# Swapping side chains on a minibinder for a GntR-type HTH protein

The target is an HTH gntR-type domain-containing protein from the Terrabacteria group.

Target sequence: MVPLYQQVADQLTSAIQSGIYAAGDQVPSTTEISRQYQLNPATVLKGMNLLVAGGLLEKRRGLGMFVTAGAHAQLQAAARQAFFAERLPELIQAAKELGISKDELSRALLAEEDK

Starting binder: MTPAEEEREILALMARQIEGFEGRVAAIEADRSRSPRERLKRIKFAADILHDQMRQRRQELAEVRARARQ

Modelled complex:
Amino acid sequence: MVPLYQQVADQLTSAIQSGIYAAGDQVPSTTEISRQYQLNPATVLKGMNLLVAGGLLEKRRGLGMFVTAGAHAQLQAAARQAFFAERLPELIQAAKELGISKDELSRALLAEEDK
Amino acid sequence: MTPAEEEREILALMARQIEGFEGRVAAIEADRSRSPRERLKRIKFAADILHDQMRQRRQELAEVRARARQ
Repeated sequence: MVPLYQQVADQLTSAIQSGIYAAGDQVPSTTEISRQYQLNPATVLKGMNLLVAGGLLEKRRGLGMFVTAGAHAQLQAAARQAFFAERLPELIQAAKELGISKDELSRALLAEEDK
Repeated sequence: MTPAEEEREILALMARQIEGFEGRVAAIEADRSRSPRERLKRIKFAADILHDQMRQRRQELAEVRARARQ
């Protein structure tokens, strides 16, 4: 089971990825999120601090937490990296198990580009 | 806890989460210190949380029902 603080972090990351919160937007406060999840504020803060540490949020003294200017670009870069590190190897392994050759894969990929 | 008791608790939690969401939306709409645009962003975020909560409860419910059939 995913820890509760990680669930908070994942939900906020998803909201940034989907564009609900754009660069410079103020995200809901620790108190607001605590009420929605019915969680201890310390648990929510721990989750939000993961996004601060990851560069997606920044704290502005007396104002709350805001989406950083580079957050969307950073998430896109991480998604691209995960595709090549995880999704593509999984695809290649499945192709090997089915006996699909490199030529077959290349032709299929080129055909998808023409669509 | 019996499967029937587990199922009732999951359904009760779902009902509370839906009521909590409805109350949260009402509180957001009542908050005139924020613009309509800011209120909408908060409602969308709350809706995404509820969606994930319902997905988790549906998975738990399916597991309990599967065990009850064994």

All structures and binding effects described here are computed predictions, not measurements.

## D48L

Binder D48, on helix 2, only grazes target Q11 and I20. What happens if it becomes leucine?

The mutant is predicted to bind far better and becomes the working design. L48 rests against target Q11, S14, A15 and I20, although binder F45 loses target P28 and I33. Leucine probably suits this uncharged patch because it covers nonpolar surface without the cost of burying a charge.

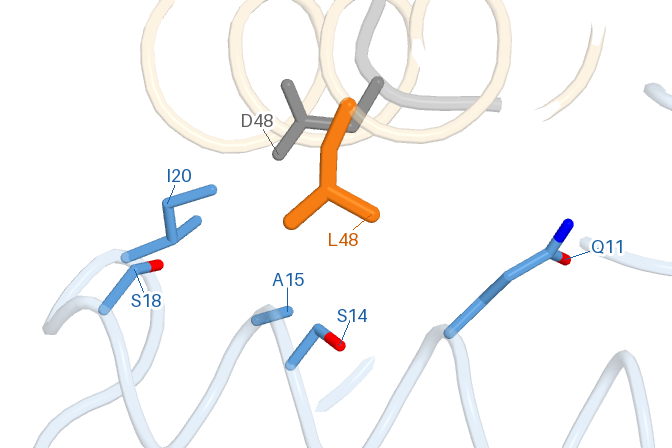
D48L near target Q11, S14, A15 and I20, with the old side chain gray, the new one orange and target residues blue. Dashes in these pictures mark polar contacts in a single prediction; a bond that most other predictions lack is treated as absent in the text.

## R34E+F45Y

Binder R34 forms a salt bridge with target E32, while F45 lies against target Q11, L12, A15 and Y21. What comes of reversing the charge and adding a hydroxyl to the ring?

Predicted affinity falls. E34 has no steady partner, and Y45 loses target Q11. Either loss could be responsible.

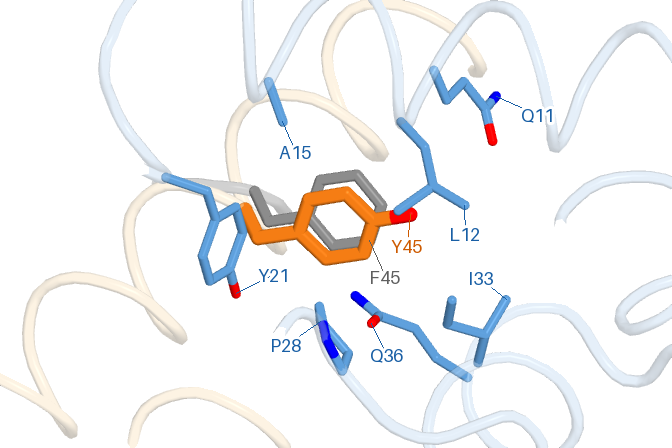
F45Y among target Q11, L12, A15 and Y21.

## K41L+K44N

Binder K41 leans on target Y21 and pairs with target D25, and K44 touches target I20. How do leucine and asparagine fare in their places?

This mutant is predicted to bind far worse, and it cannot be placed reliably on the target. Losing the salt bridge is a plausible cause, but the shorter side chain at 44 may contribute.

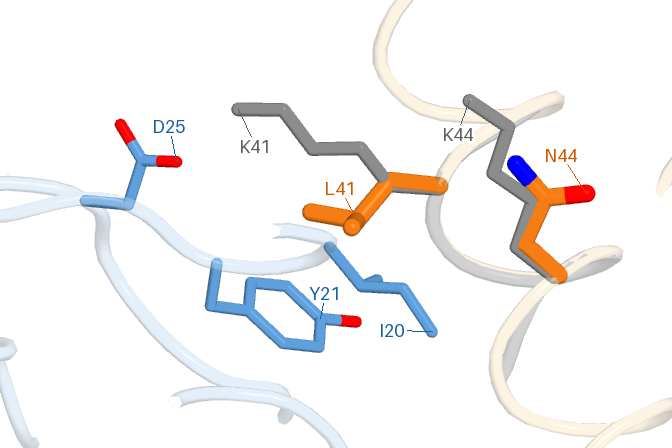
K41L+K44N laid onto the working design's pose, beside target I20, Y21 and D25.

## E29R+I49V

Binder E29 has no steady target contact, whereas I49 sits against target Q11 and Y37. Does it matter if the first turns positive and the second loses a carbon?

Predicted affinity rises, and both swaps join the working design. V49 keeps the same partners, binder F45 gains target Y37, and R29 remains unpaired. Valine may let the helix settle more comfortably, though a longer-range effect of the charge is also possible.

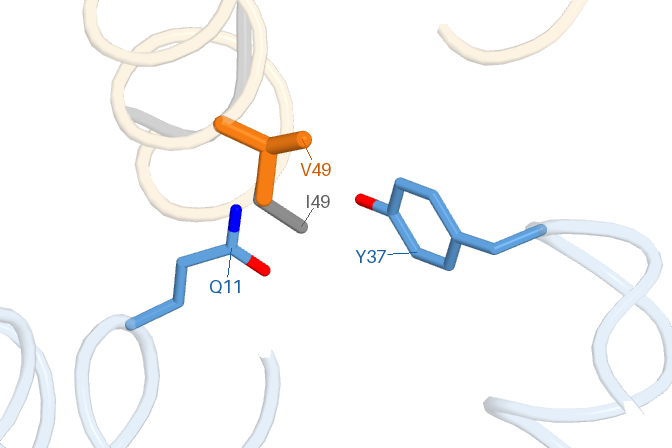
I49V beside target Q11 and Y37.

## K41H+V49Y

Binder K41 engages target Y21 and D25, and V49 meets target Q11 and Y37. What if both take rings, histidine and tyrosine respectively?

Predicted affinity falls steeply, with no dependable bound arrangement. Histidine, shorter and mostly neutral, probably cannot keep the salt bridge, and tyrosine may crowd its neighbours.

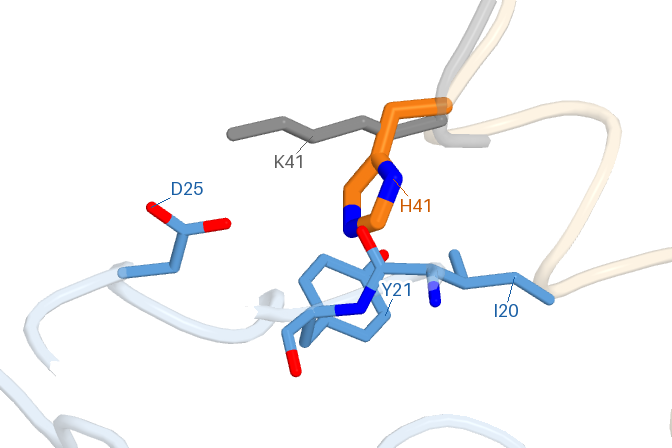
K41H laid onto the working design's pose, near target I20, Y21 and D25.

## V49L

What does leucine alone do at binder position 49, where valine touches target Q11 and Y37?

The mutant is predicted to bind worse. L49 reaches both residues, but a hydrogen bond from binder D52 to target Q11 disappears. The longer side chain may disturb the fit around that glutamine.

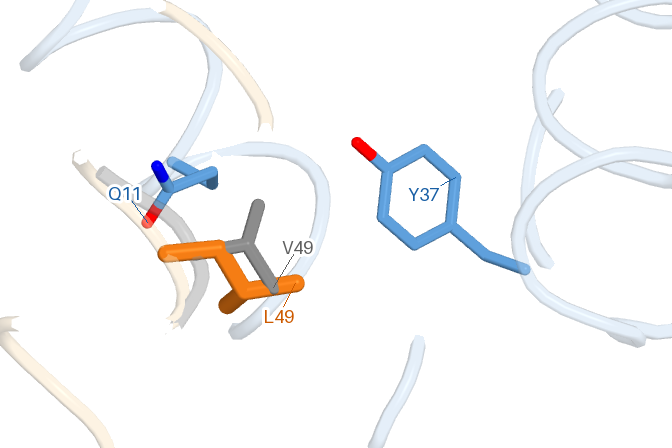
V49L with target Q11 and Y37.

## F45A+V49M

Binder F45 spans target Q11, L12, A15, Y21 and Y37, and V49 shares the first and last of these. How does alanine at 45 combine with methionine at 49?

The pair is predicted to bind far worse, and no trustworthy complex emerges. Removing the ring presumably leaves a gap, but methionine's share cannot be separated here.

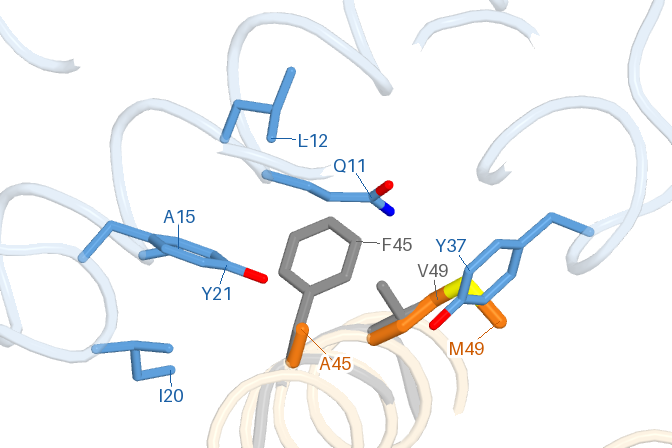
F45A+V49M laid onto the working design's pose, with target Q11, L12, A15, Y21 and Y37.

## R42H+F45I

Binder R42 forms a salt bridge with target E32, and F45 covers the patch around target A15 and Y21. What follows when they become histidine and isoleucine?

Predicted affinity falls sharply, leaving the binder's placement uncertain. Isoleucine is hydrophobic but lacks the ring's broad face, and histidine probably gives up the charge pairing. Either could matter.

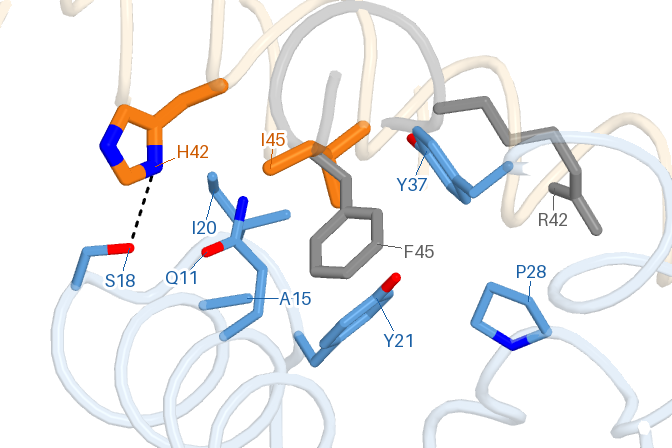
R42H+F45I near target Q11, A15, Y21, P28 and Y37.

## G20N+R24N

On binder helix 1, G20 makes no steady contact, while R24 rests on target Q36 and Y37 and hydrogen-bonds to the Q36 backbone. What do two asparagines do here?

The mutant is predicted to bind better and becomes the working design. Both asparagines hydrogen-bond to the backbone of target Q36, although binder positions 24 and 45 lose target Y37. The added bond may outweigh that packing, but neither swap is tested alone.

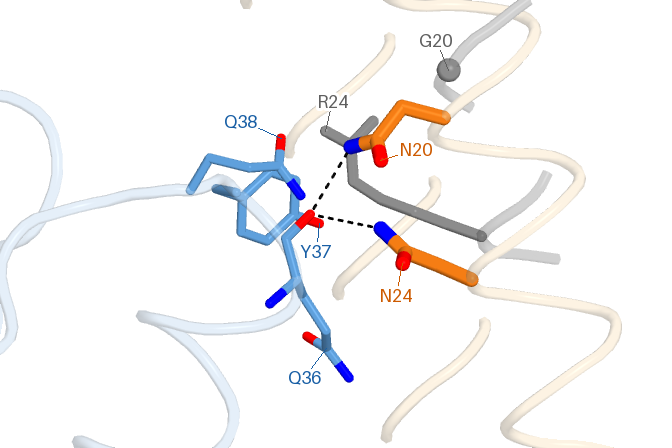
G20N+R24N beside target Q36, Y37 and Q38.

## L40D+E60Q

Neither L40 nor E60 of the binder steadily touches the target. Does swapping them for aspartate and glutamine register?

Predicted affinity is about the same, and the working design stays as it is. The new residues find no steady partners either, which probably explains the indifference.

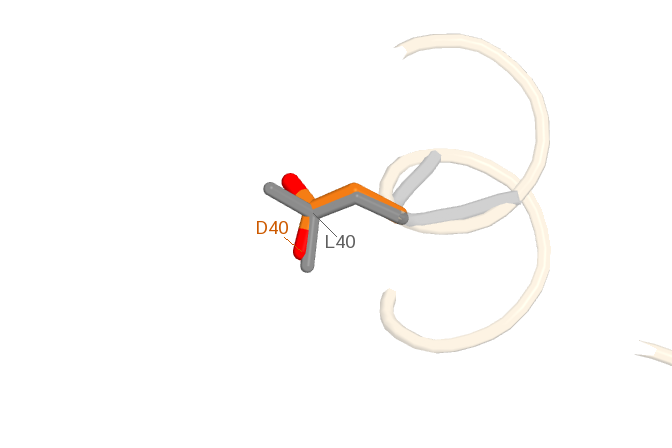
L40D, with no target residue near enough to draw.

## N20E+D52I

Binder N20 hydrogen-bonds to the backbone of target Q36, and D52 to target Q11. What is the effect of glutamate and isoleucine in their places?

Predicted affinity falls. Both bonds give way to packing, E20 against target Y37 and I52 against target Q11, while binder F45 and L48 lose that glutamine. Simple contact seems a poor substitute for at least one of these bonds.

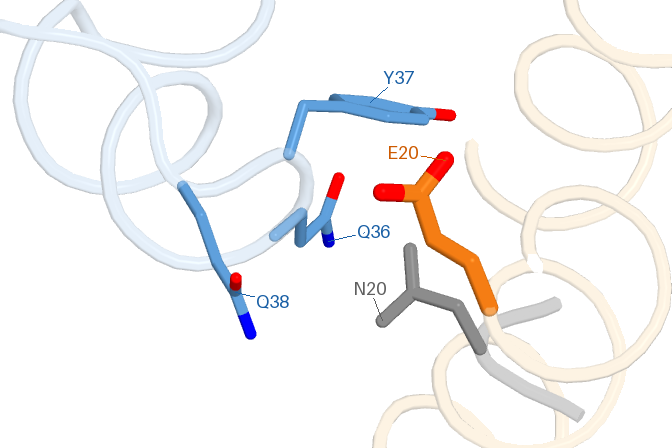
N20E near target Q36, Y37 and Q38.

## N24R+K41Q

Binder N24 bonds to the backbone of target Q36, and K41 holds target Y21 and D25. What if arginine returns at 24 while 41 becomes glutamine?

This mutant is predicted to bind far worse, with no convincing docked position. Arginine was accommodated at 24 earlier, so suspicion rests on the lost charge at 41. Every mutant lacking that lysine fares badly, though each carries a second swap.

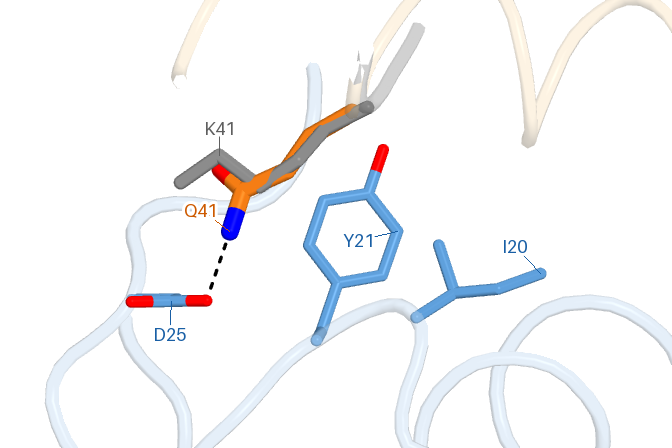
K41Q with target I20, Y21 and D25.

## K44W

Binder K44 lies against the nonpolar target residue I20. How does tryptophan compare?

Predicted affinity falls a long way. W44 still touches target I20, so the contacts do not explain the drop. Lysine's charge or flexibility may matter.

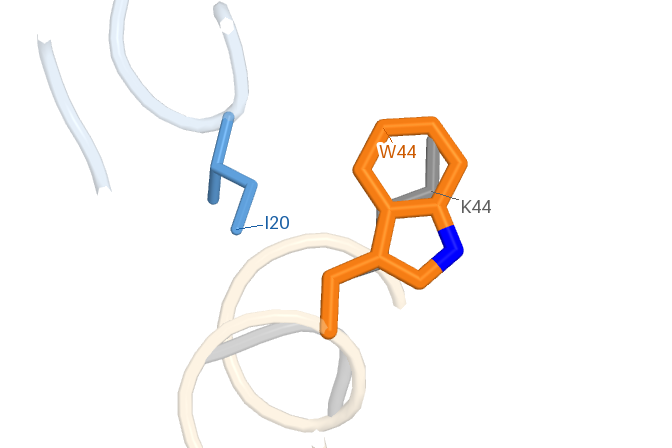
K44W beside target I20.

## L48F+V49E

Binder L48 covers target Q11, S14, A15 and I20, and V49 meets target Q11 and Y37. What happens with phenylalanine at 48 and glutamate at 49?

The mutant is predicted to bind far worse, and its position on the target is unresolved. The ring may be too bulky, the carboxylate costly to bury, or both.

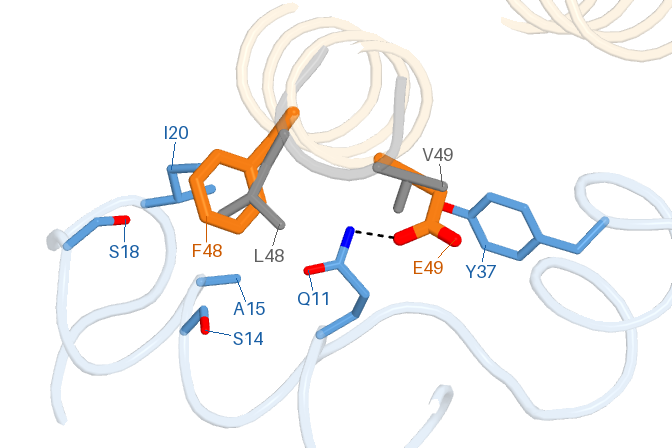
L48F+V49E among target Q11, S14, A15, I20 and Y37.

## K44Y

What about tyrosine, smaller than tryptophan, where binder K44 meets target I20?

Again predicted affinity falls steeply. Y44 keeps that contact and binder F45 gains target P28, but L48 loses target Q11 and S14, and V49 also loses target Q11. Helix 2 may shift here, and both aromatic results suggest that a flexible, positive side chain suits this position.

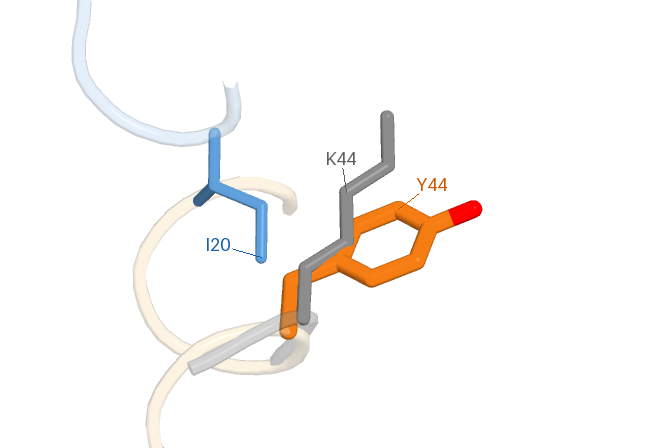
K44Y beside target I20.

## V49M

Binder V49 nestles against target Q11 and Y37. What does methionine do there when F45 is left intact?

It is predicted to bind far worse. M49 keeps both partners, but binder F45 loses target Q11. As with leucine, extra length seems to unsettle a neighbour. The earlier F45A+V49M result therefore cannot be pinned on alanine alone.

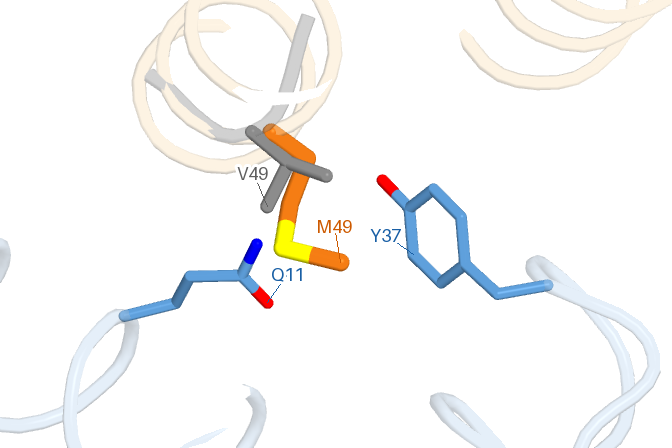
V49M with target Q11 and Y37.

## R42E+D52S

Binder R42 pairs with target E32, and D52 hydrogen-bonds to target Q11. Where do glutamate at 42 and serine at 52 leave the design?

Predicted affinity falls. E42 sits near the like charge of target E32, and S52 only brushes target Q11, although binder F45 gains target P28. Repulsion and the missing bond are both likely contributors.

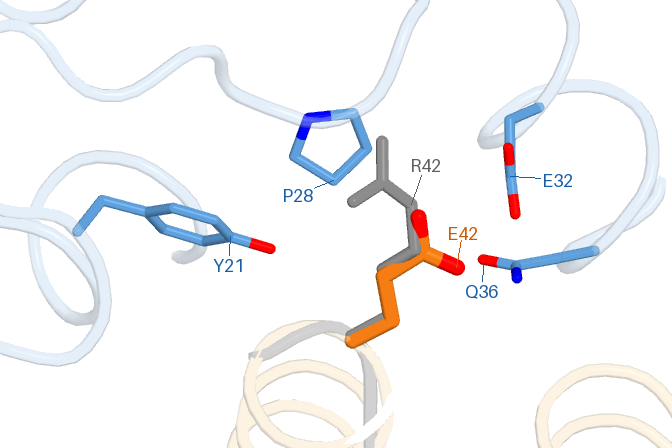
R42E near target Y21, P28, E32 and Q36.

## The design with D48L+E29R+I49V+G20N+R24N

Final binder: MTPAEEEREILALMARQIENFEGNVAAIRADRSRSPRERLKRIKFAALVLHDQMRQRRQELAEVRARARQ

This is the best design overall. It is predicted to bind far better than the start, and its interface is modelled with confidence.

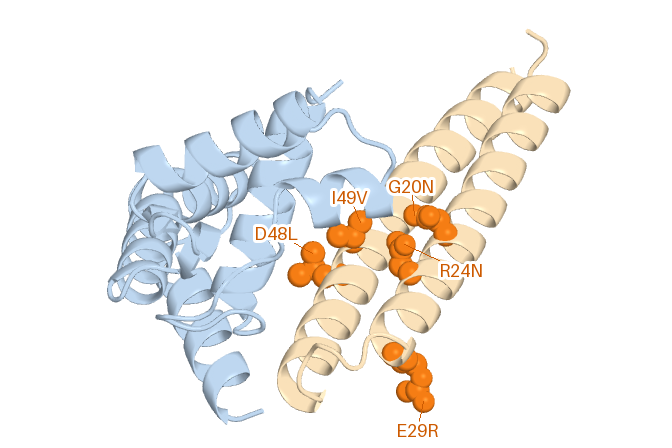
The final complex, with the target pale blue, the binder pale orange and side chains that differ from the start as orange spheres.

## What does this target want from a binder?

The predictions favor a hydrophobic centre on binder helix 2. Leucine at 48, against target Q11, S14, A15 and I20, is the clearest gain from a single swap. Beside it they favor phenylalanine at 45, over target L12, A15 and Y21, and compact valine at 49, against target Q11 and Y37.

Around that centre, they favor positive side chains facing the target's acids: binder K41 with target D25, and binder R34 and R42 with target E32. Lysine is also preferred at binder position 44. Hydrogen bonds complete the interface, from binder N20 and N24 to the backbone of target Q36, and from binder D52 to target Q11. Only positions 44, 48 and 49 are tested singly, so the other preferences are less certain.

The predictions argue against aromatic rings at 44 and longer side chains at 49 and, more tentatively, against replacing F45, removing or reversing the paired charges, or trading hydrogen bonds for packing.